Editing a nanobody against a ParE toxin

A binder at this site on Toxin ParE1/3/4 from Microcella faced a mixed surface. Acidic helix residues lay beside leucines, isoleucines and a methionine, and a nearby strand offered backbone hydrogen bonds. The problem was to cover the nonpolar side chains without leaving charged or polar groups buried and unpartnered.

Target sequence: MSGAGRLLRVAAEAKDDLRQLLEWSGTSYGPGARDDYEELIEQAIMALLANPEVQGSRRRDELSRGVRSFHLRGVLRRTVSDPRHALYFRYDDRTLTLLRVLHERQDPRL

Starting nanobody (VHH): EVQLVESGGGLVQAGGSLRLSCVASGISLNSRLHAWYRQPPGNERDWVATISRGEILYADSVKGRFTVSRDNAKNTLYLQMNSLEPEDTATYYCWDLYNQIWGQGTLVTVSS

Predicted complex (target, then binder):
């Protein structure tokens, strides 16, 4: 059953990461920038739901078994020119779990 | 309080059509990521479609037959289902990414 799609789960930490990132983008660069970054993150999530091993998805087993990352610059046709964040996730046949959304300068070993 | 409420389910003959609605309250759909899932009787919940600000993805099993749309003024997400097959029988759920909430579901039964 390839391409059947997965249930998307968002860990509590990733929910907090998203809230903080989007709030920071809005207060620092305005609501338009926030909306553009939100769309970028959503495009990345949609790409991973279509194929968790899409181009730009990287194994990160050194962080924890089964973890992968996807840097937002890997989103093809994007409006944000220089995104600096990556998604960290795990998946199985039924579920894709978003674990963290971190700036590239943050330490992902959490 | 944030809620998603699905409606529009029912009994329909194979080949027929239904339109499901998901009305959001307490949040704005506002072009944010939302999804439709379904749970066939006795089976696990399956992905149907995901909608974001201008991009929609469909499961292969529903492509060409189902269409997702959104009316931001009514804060409502729609699932138009055409050419229904008995295998489409399921409880259909809408889902919101940012609040991690599900609706109560609406049952669609497709008879042969």
């Amino acid at each position: 059953m390839s391409g059947a799609g997965r249930l998307l789960r968002v860990a509590a930490e990733a929910k907090d990461d998203l809230r903080q990132l989007l709030e920071w983008s809005g207060t620092s660069y305005g609501p338009g920038a926030r909306d553009d970054y939100e769309e970028l993150i959503e495009q990345a999530i949609m790409a991973l739901l279509a194929n968790p091993e899409v181009q730009g998805s990287r194994r990160r087993d050194e962080l924890s078994r089964g973890v992968r990352s996807f840097h937002l610059r890997g989103v093809l046709r994007r409006t944000v020119s220089d995104p600096r964040h990556a998604l960290y996730f795990r998946y199985d046949d039924r579920t894709l779990t978003l674990l963290r959304v971190l700036h590239e300068r943050q330490d992902p070993r959490l | 309080e944030v809620q998603l409420v699905e409606s529009g389910g029912g009994l329909v003959q194979a080949g027929g059509s239904l339109r499901l609605s998901c009305v959001a309250s307490g949040i704005s759909l506002n072009s944010r990521l939302h999804a439709w899932y379904r749970q066939p009787p006795g089976n696990e919940r399956d992905w149907v479609a995901t909608i974001s600000r201008g991009e929609i993805l469909y499961a292969d099993s529903v492509k060409g037959r189902f269409t997702v749309s959104r009316d931001n003024a009514k804060n409502t997400l729609y699932l138009q289902m055409n050419s229904l097959e008995p295998e489409d029988t399921a409880t259909y759920y809408c889902w919101d990414l940012y609040n991690q909430i599900w609706g109560q579901g609406t049952l669609v039964t497709v008879s042969s």

All structures were computed, and every verdict on binding came from a prediction, not a measurement. Residues were numbered sequentially along each chain, not by an antibody scheme.

At the start, the nanobody's CDR1 and CDR2, with Y98 of CDR3, met the target's helical stretch from E38 to M46. Other CDR3 and framework residues met the target's L7, L8 and V10 on the strand and G5 and R94 in loops. Each trial was compared with the incumbent, the best design so far, which was initially this starting nanobody.

The first trial, L33W in CDR1, was predicted to bind far more weakly. Leucine had packed against the target's E42, I45 and M46, and its backbone had hydrogen-bonded to E42. The variant could not be placed with confidence, so its contacts were unknown, but the double ring may have been too large for this space.

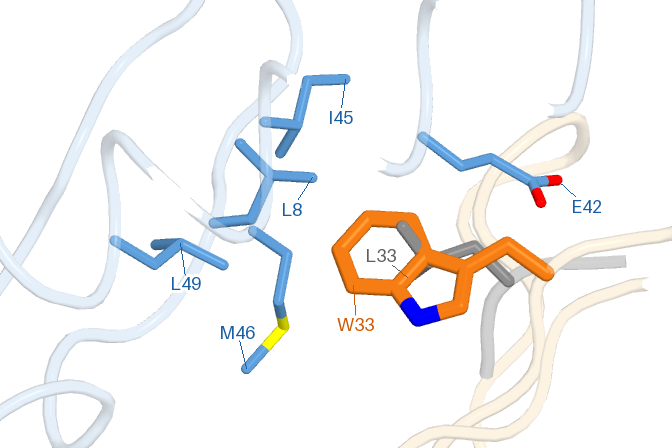
L33W beside target L8, E42, I45, M46 and L49, with the old side chain gray, the new one orange and target residues blue. Only one of the repeated predictions is pictured each time, with dashes for its possible hydrogen bonds; the text counts only contacts that most of the models share.

Q100R in CDR3 underperformed in silico. Glutamine had rested on the target's V10 and hydrogen-bonded to its backbone. No reliable arrangement emerged with arginine, whose longer, charged side chain perhaps suited that strand edge less well.

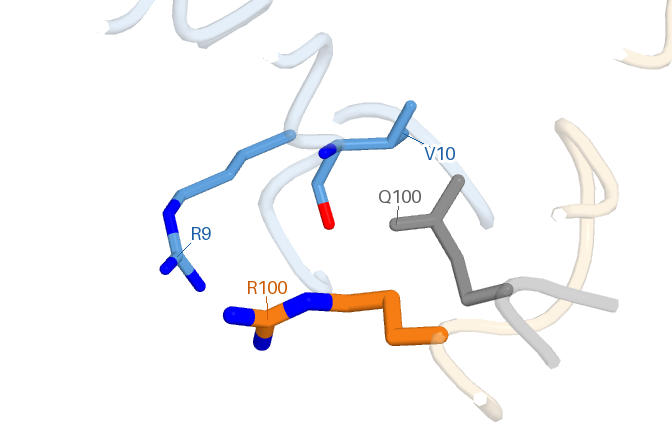
Q100R with target R9 and V10.

A59F in CDR2 left predicted binding essentially unchanged. Alanine had made no steady contact, whereas phenylalanine lay against the target's A4 and G5, and the binder's W47 picked up target R6. Extra contact with this loop apparently added little, and the edit was not kept.

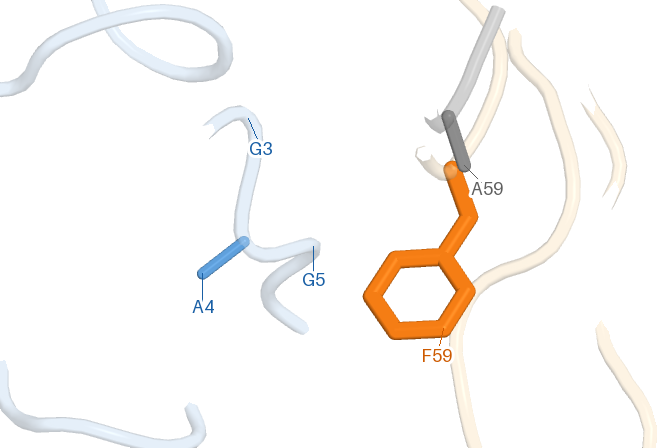
A59F near target G3, A4 and G5.

With L57N in CDR2, predicted binding was much weaker. Leucine had lain against the target's M46, and the variant's placement was uncertain. Asparagine is similar in size but polar, and a methionine side chain probably offered its amide little in exchange for lost water.

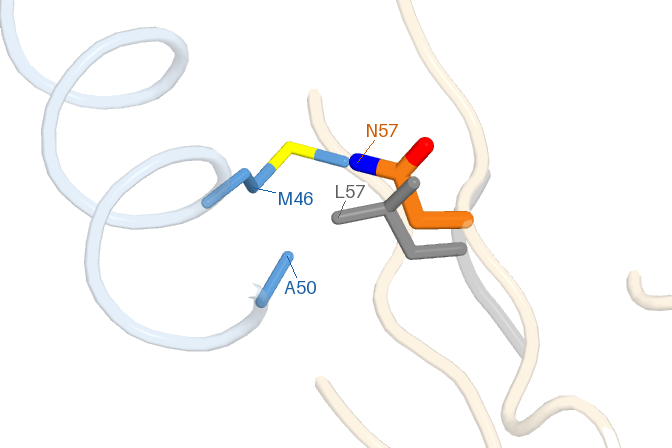
L57N with target M46 and A50.

S52V, also in CDR2, was computed to be strongly unfavorable. The small serine had touched the same target M46, and valine yielded no dependable model of the complex. A nonpolar neighbor might seem ideal for methionine, but branching could have crowded the site, or the hydroxyl could have mattered.

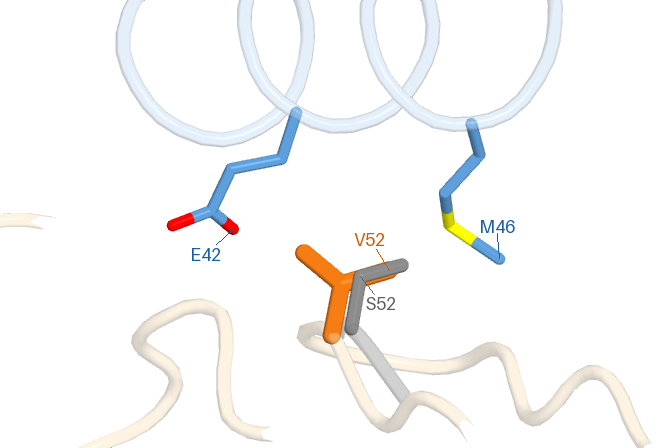
S52V beside target E42 and M46.

L97I in CDR3 was expected to give a weaker binder. Leucine had only grazed the target's L8, V10 and I45, and the isoleucine variant had no trustworthy pose. Moving the branch toward the backbone added no bulk and may have reduced the reach toward those residues.

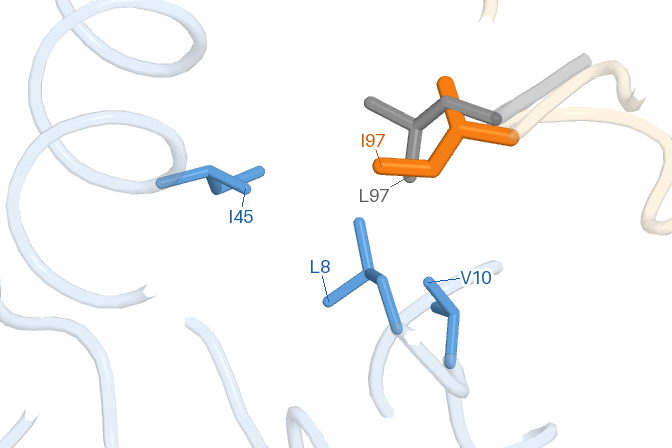
L97I with target L8, V10 and I45.

S52T underperformed the incumbent in silico. Serine's contact with target M46 again gave way to an uncertain complex. Threonine kept a hydroxyl and cost less than valine, which suggested that the hydroxyl helped while a branched side chain remained unwelcome.

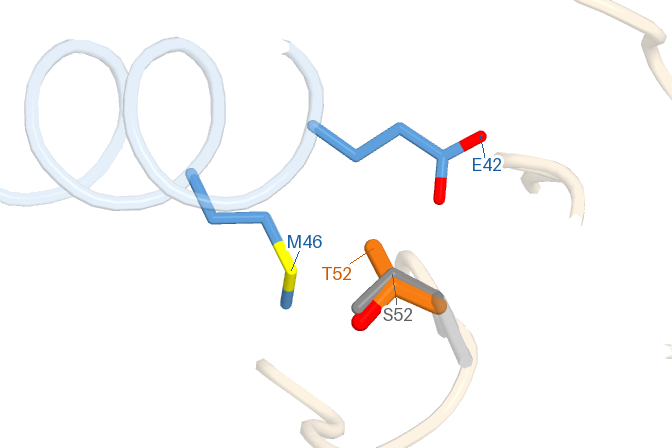
S52T near target E42 and M46.

For L33F, predicted binding was weaker, though the loss was smaller than with tryptophan. No well-defined pose replaced leucine's fit against the target's E42, I45 and M46. The two aromatic edits were consistent with limited room, the larger ring paying the larger penalty.

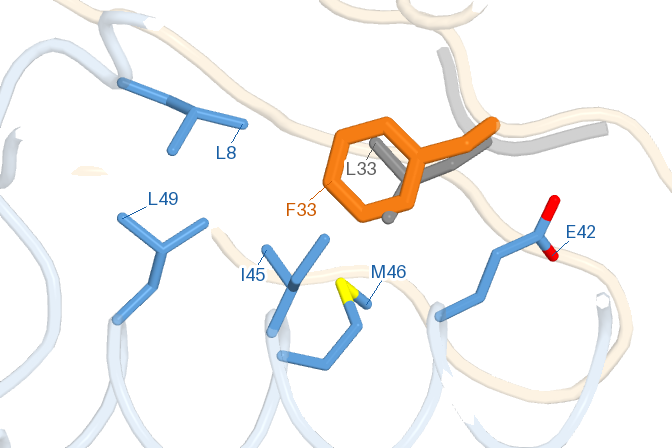
L33F among target L8, E42, I45, M46 and L49.

R53Q in CDR2 was computed to be unfavorable. Arginine had packed against the target's E39 and formed a salt bridge with it. The variant's contacts could not be established, but neutral glutamine cannot form that ion pair, a likely cost on an acidic surface.

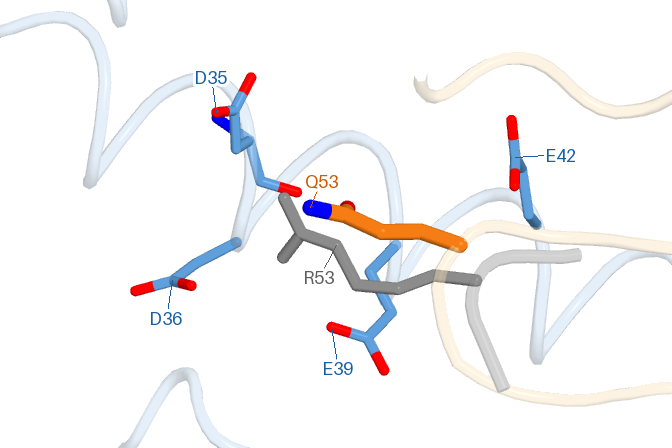
R53Q with target D35, D36, E39 and E42.

L57T was predicted to bind much more weakly. As with asparagine, the model gave no firm position for the binder once leucine was removed from beside target M46. Threonine, shorter and partly polar, was presumably a poor cover for methionine.

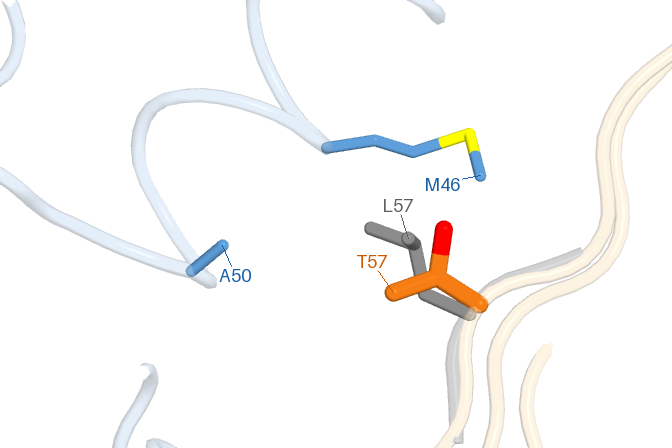
L57T beside target M46 and A50.

L57I also underperformed in silico, though less severely than the polar replacements. Whether it kept leucine's contact with target M46 was unresolved, since the pose was doubtful. Together, the edits here suggested that both nonpolar character and leucine's particular shape mattered.

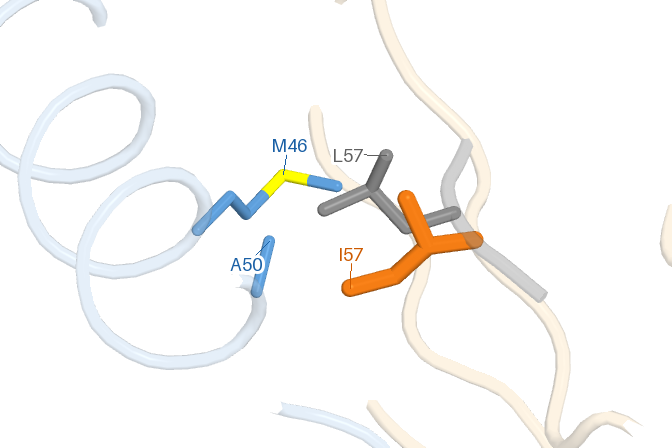
L57I near target M46 and A50.

Y98W in CDR3 was predicted to bind far more tightly and became the incumbent. Tyrosine had packed against the target's E38 and E42 and hydrogen-bonded to E42. Tryptophan kept all of this and also reached the target's L18, L22 and I41. Its indole pairs a broad nonpolar face with an NH donor, which probably suited this boundary between hydrophobic and acidic residues. Elsewhere, the binder's W47, L57 and L97 gained packing against target R6, L49 and I45, respectively.

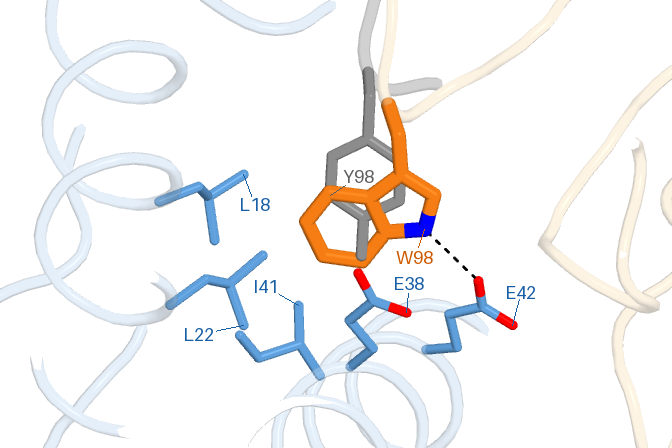
Y98W among target L18, L22, E38, I41 and E42.

R32M in CDR1, made on the Y98W design, was computed to be highly unfavorable. Arginine had formed a salt bridge with the target's E38, while methionine only brushed E38 and E42. The binder's R53, L57 and W98 also lost packing against target E39, L49 and E38, respectively, although its Q100 gained a hydrogen bond to the backbone of target V10. The ion pair seemed to help seat the surrounding interface.

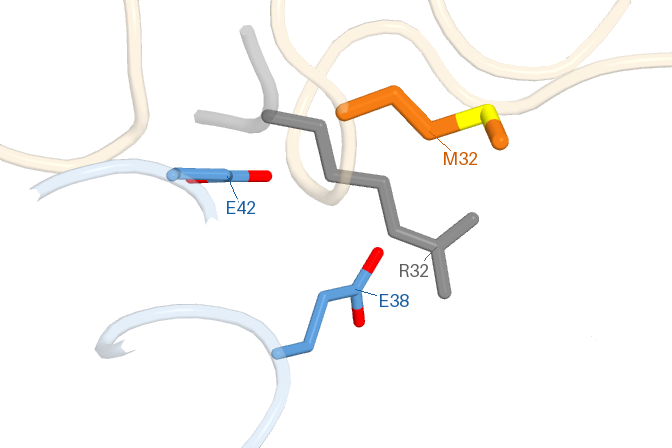
R32M with target E38 and E42.

With W95I in CDR3, predicted binding was far weaker. Tryptophan had packed against the target's L8, and isoleucine made no lasting contact. The binder's Y37 shifted its hydrogen bond from the backbone of target L8 to that of R6, while the binder's L97 packed against L8 and its Q100 bonded to the L8 backbone. The binder's L33 lost its backbone bond to target E42, and its W47 lost packing against target R6. The large ring had apparently helped keep the binder aligned along the strand.

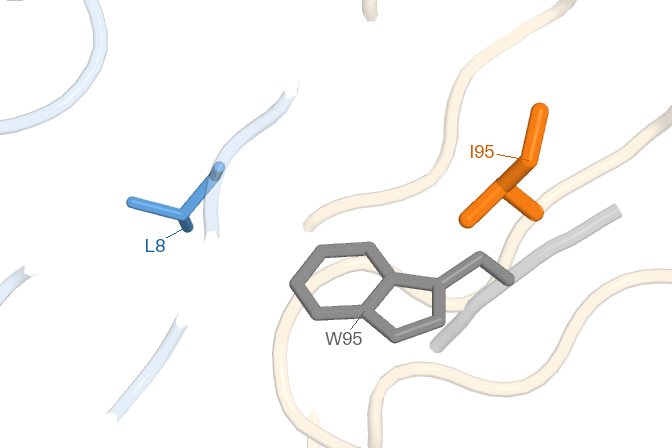
W95I beside target L8.

R53K outperformed the incumbent in silico and was carried forward alongside Y98W. Lysine kept both the packing and the salt bridge with the target's E39, and the binder's L97 lost its packing against target I45, so the contacts did not explain the gain. Set beside R53Q, the result suggested that positive charge mattered here and that arginine itself was dispensable.

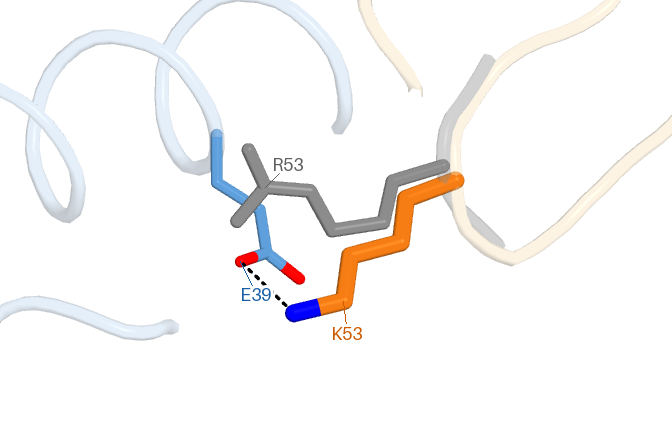
R53K with target E39.

L97F, made on Y98W+R53K, was expected to give a stronger binder and was kept. Leucine had made only glancing contact with the target's L8, V10, E42 and I45. Phenylalanine packed against L8, V10, L18, I41 and I45, spanning strand and helices. The ring likely filled a hydrophobic space too large for leucine, which would also explain why the equally sized isoleucine had not helped.

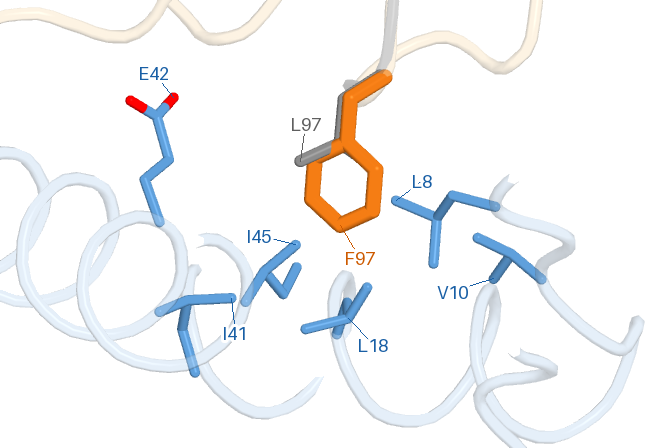
L97F among target L8, V10, L18, I41, E42 and I45.

The best design overall was R53K+L97F+Y98W. It was predicted to bind far more tightly than the starting nanobody, and its interface was modelled with confidence.

Final sequence: EVQLVESGGGLVQAGGSLRLSCVASGISLNSRLHAWYRQPPGNERDWVATISKGEILYADSVKGRFTVSRDNAKNTLYLQMNSLEPEDTATYYCWDFWNQIWGQGTLVTVSS

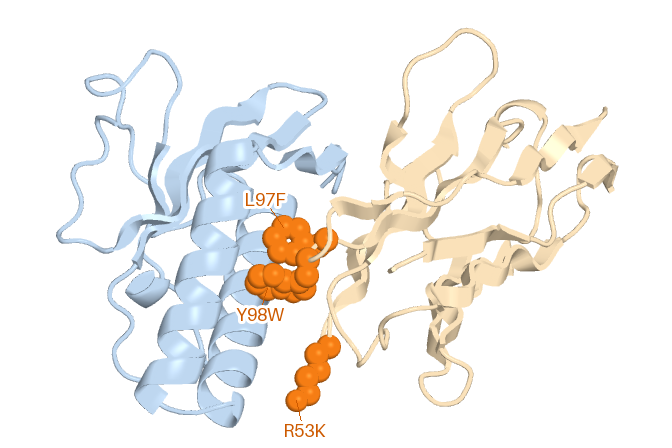
The whole final complex, with the target pale blue, the binder pale orange and the side chains changed from the start as orange spheres.

The predictions favored large aromatics in CDR3: W95 against the target's L8, F97 in the hydrophobic space between strand and helices, and W98 covering target L18, L22 and I41 while hydrogen-bonding to E42. They also favored positive charges facing the target's glutamates, with the binder's R32 at E38 and its K53 at E39. Around target M46, they preferred the binder's original L33, L57 and small S52, and near target V10 they preferred Q100 to arginine. The framework kept Y37's hydrogen bond to the target's L8 backbone and the salt bridges from E44 and D46 to target R94, though no trial tested these.

The binder changes that the predictions disfavored were aromatics at 33, branching at 52, isoleucine or polar residues at 57, isoleucine at 95 or 97, and loss of charge at 32 or 53. A ring at 59 added contact without predicted benefit. Extra bulk was favored where it reached the target's hydrophobic cluster around L18 and I41.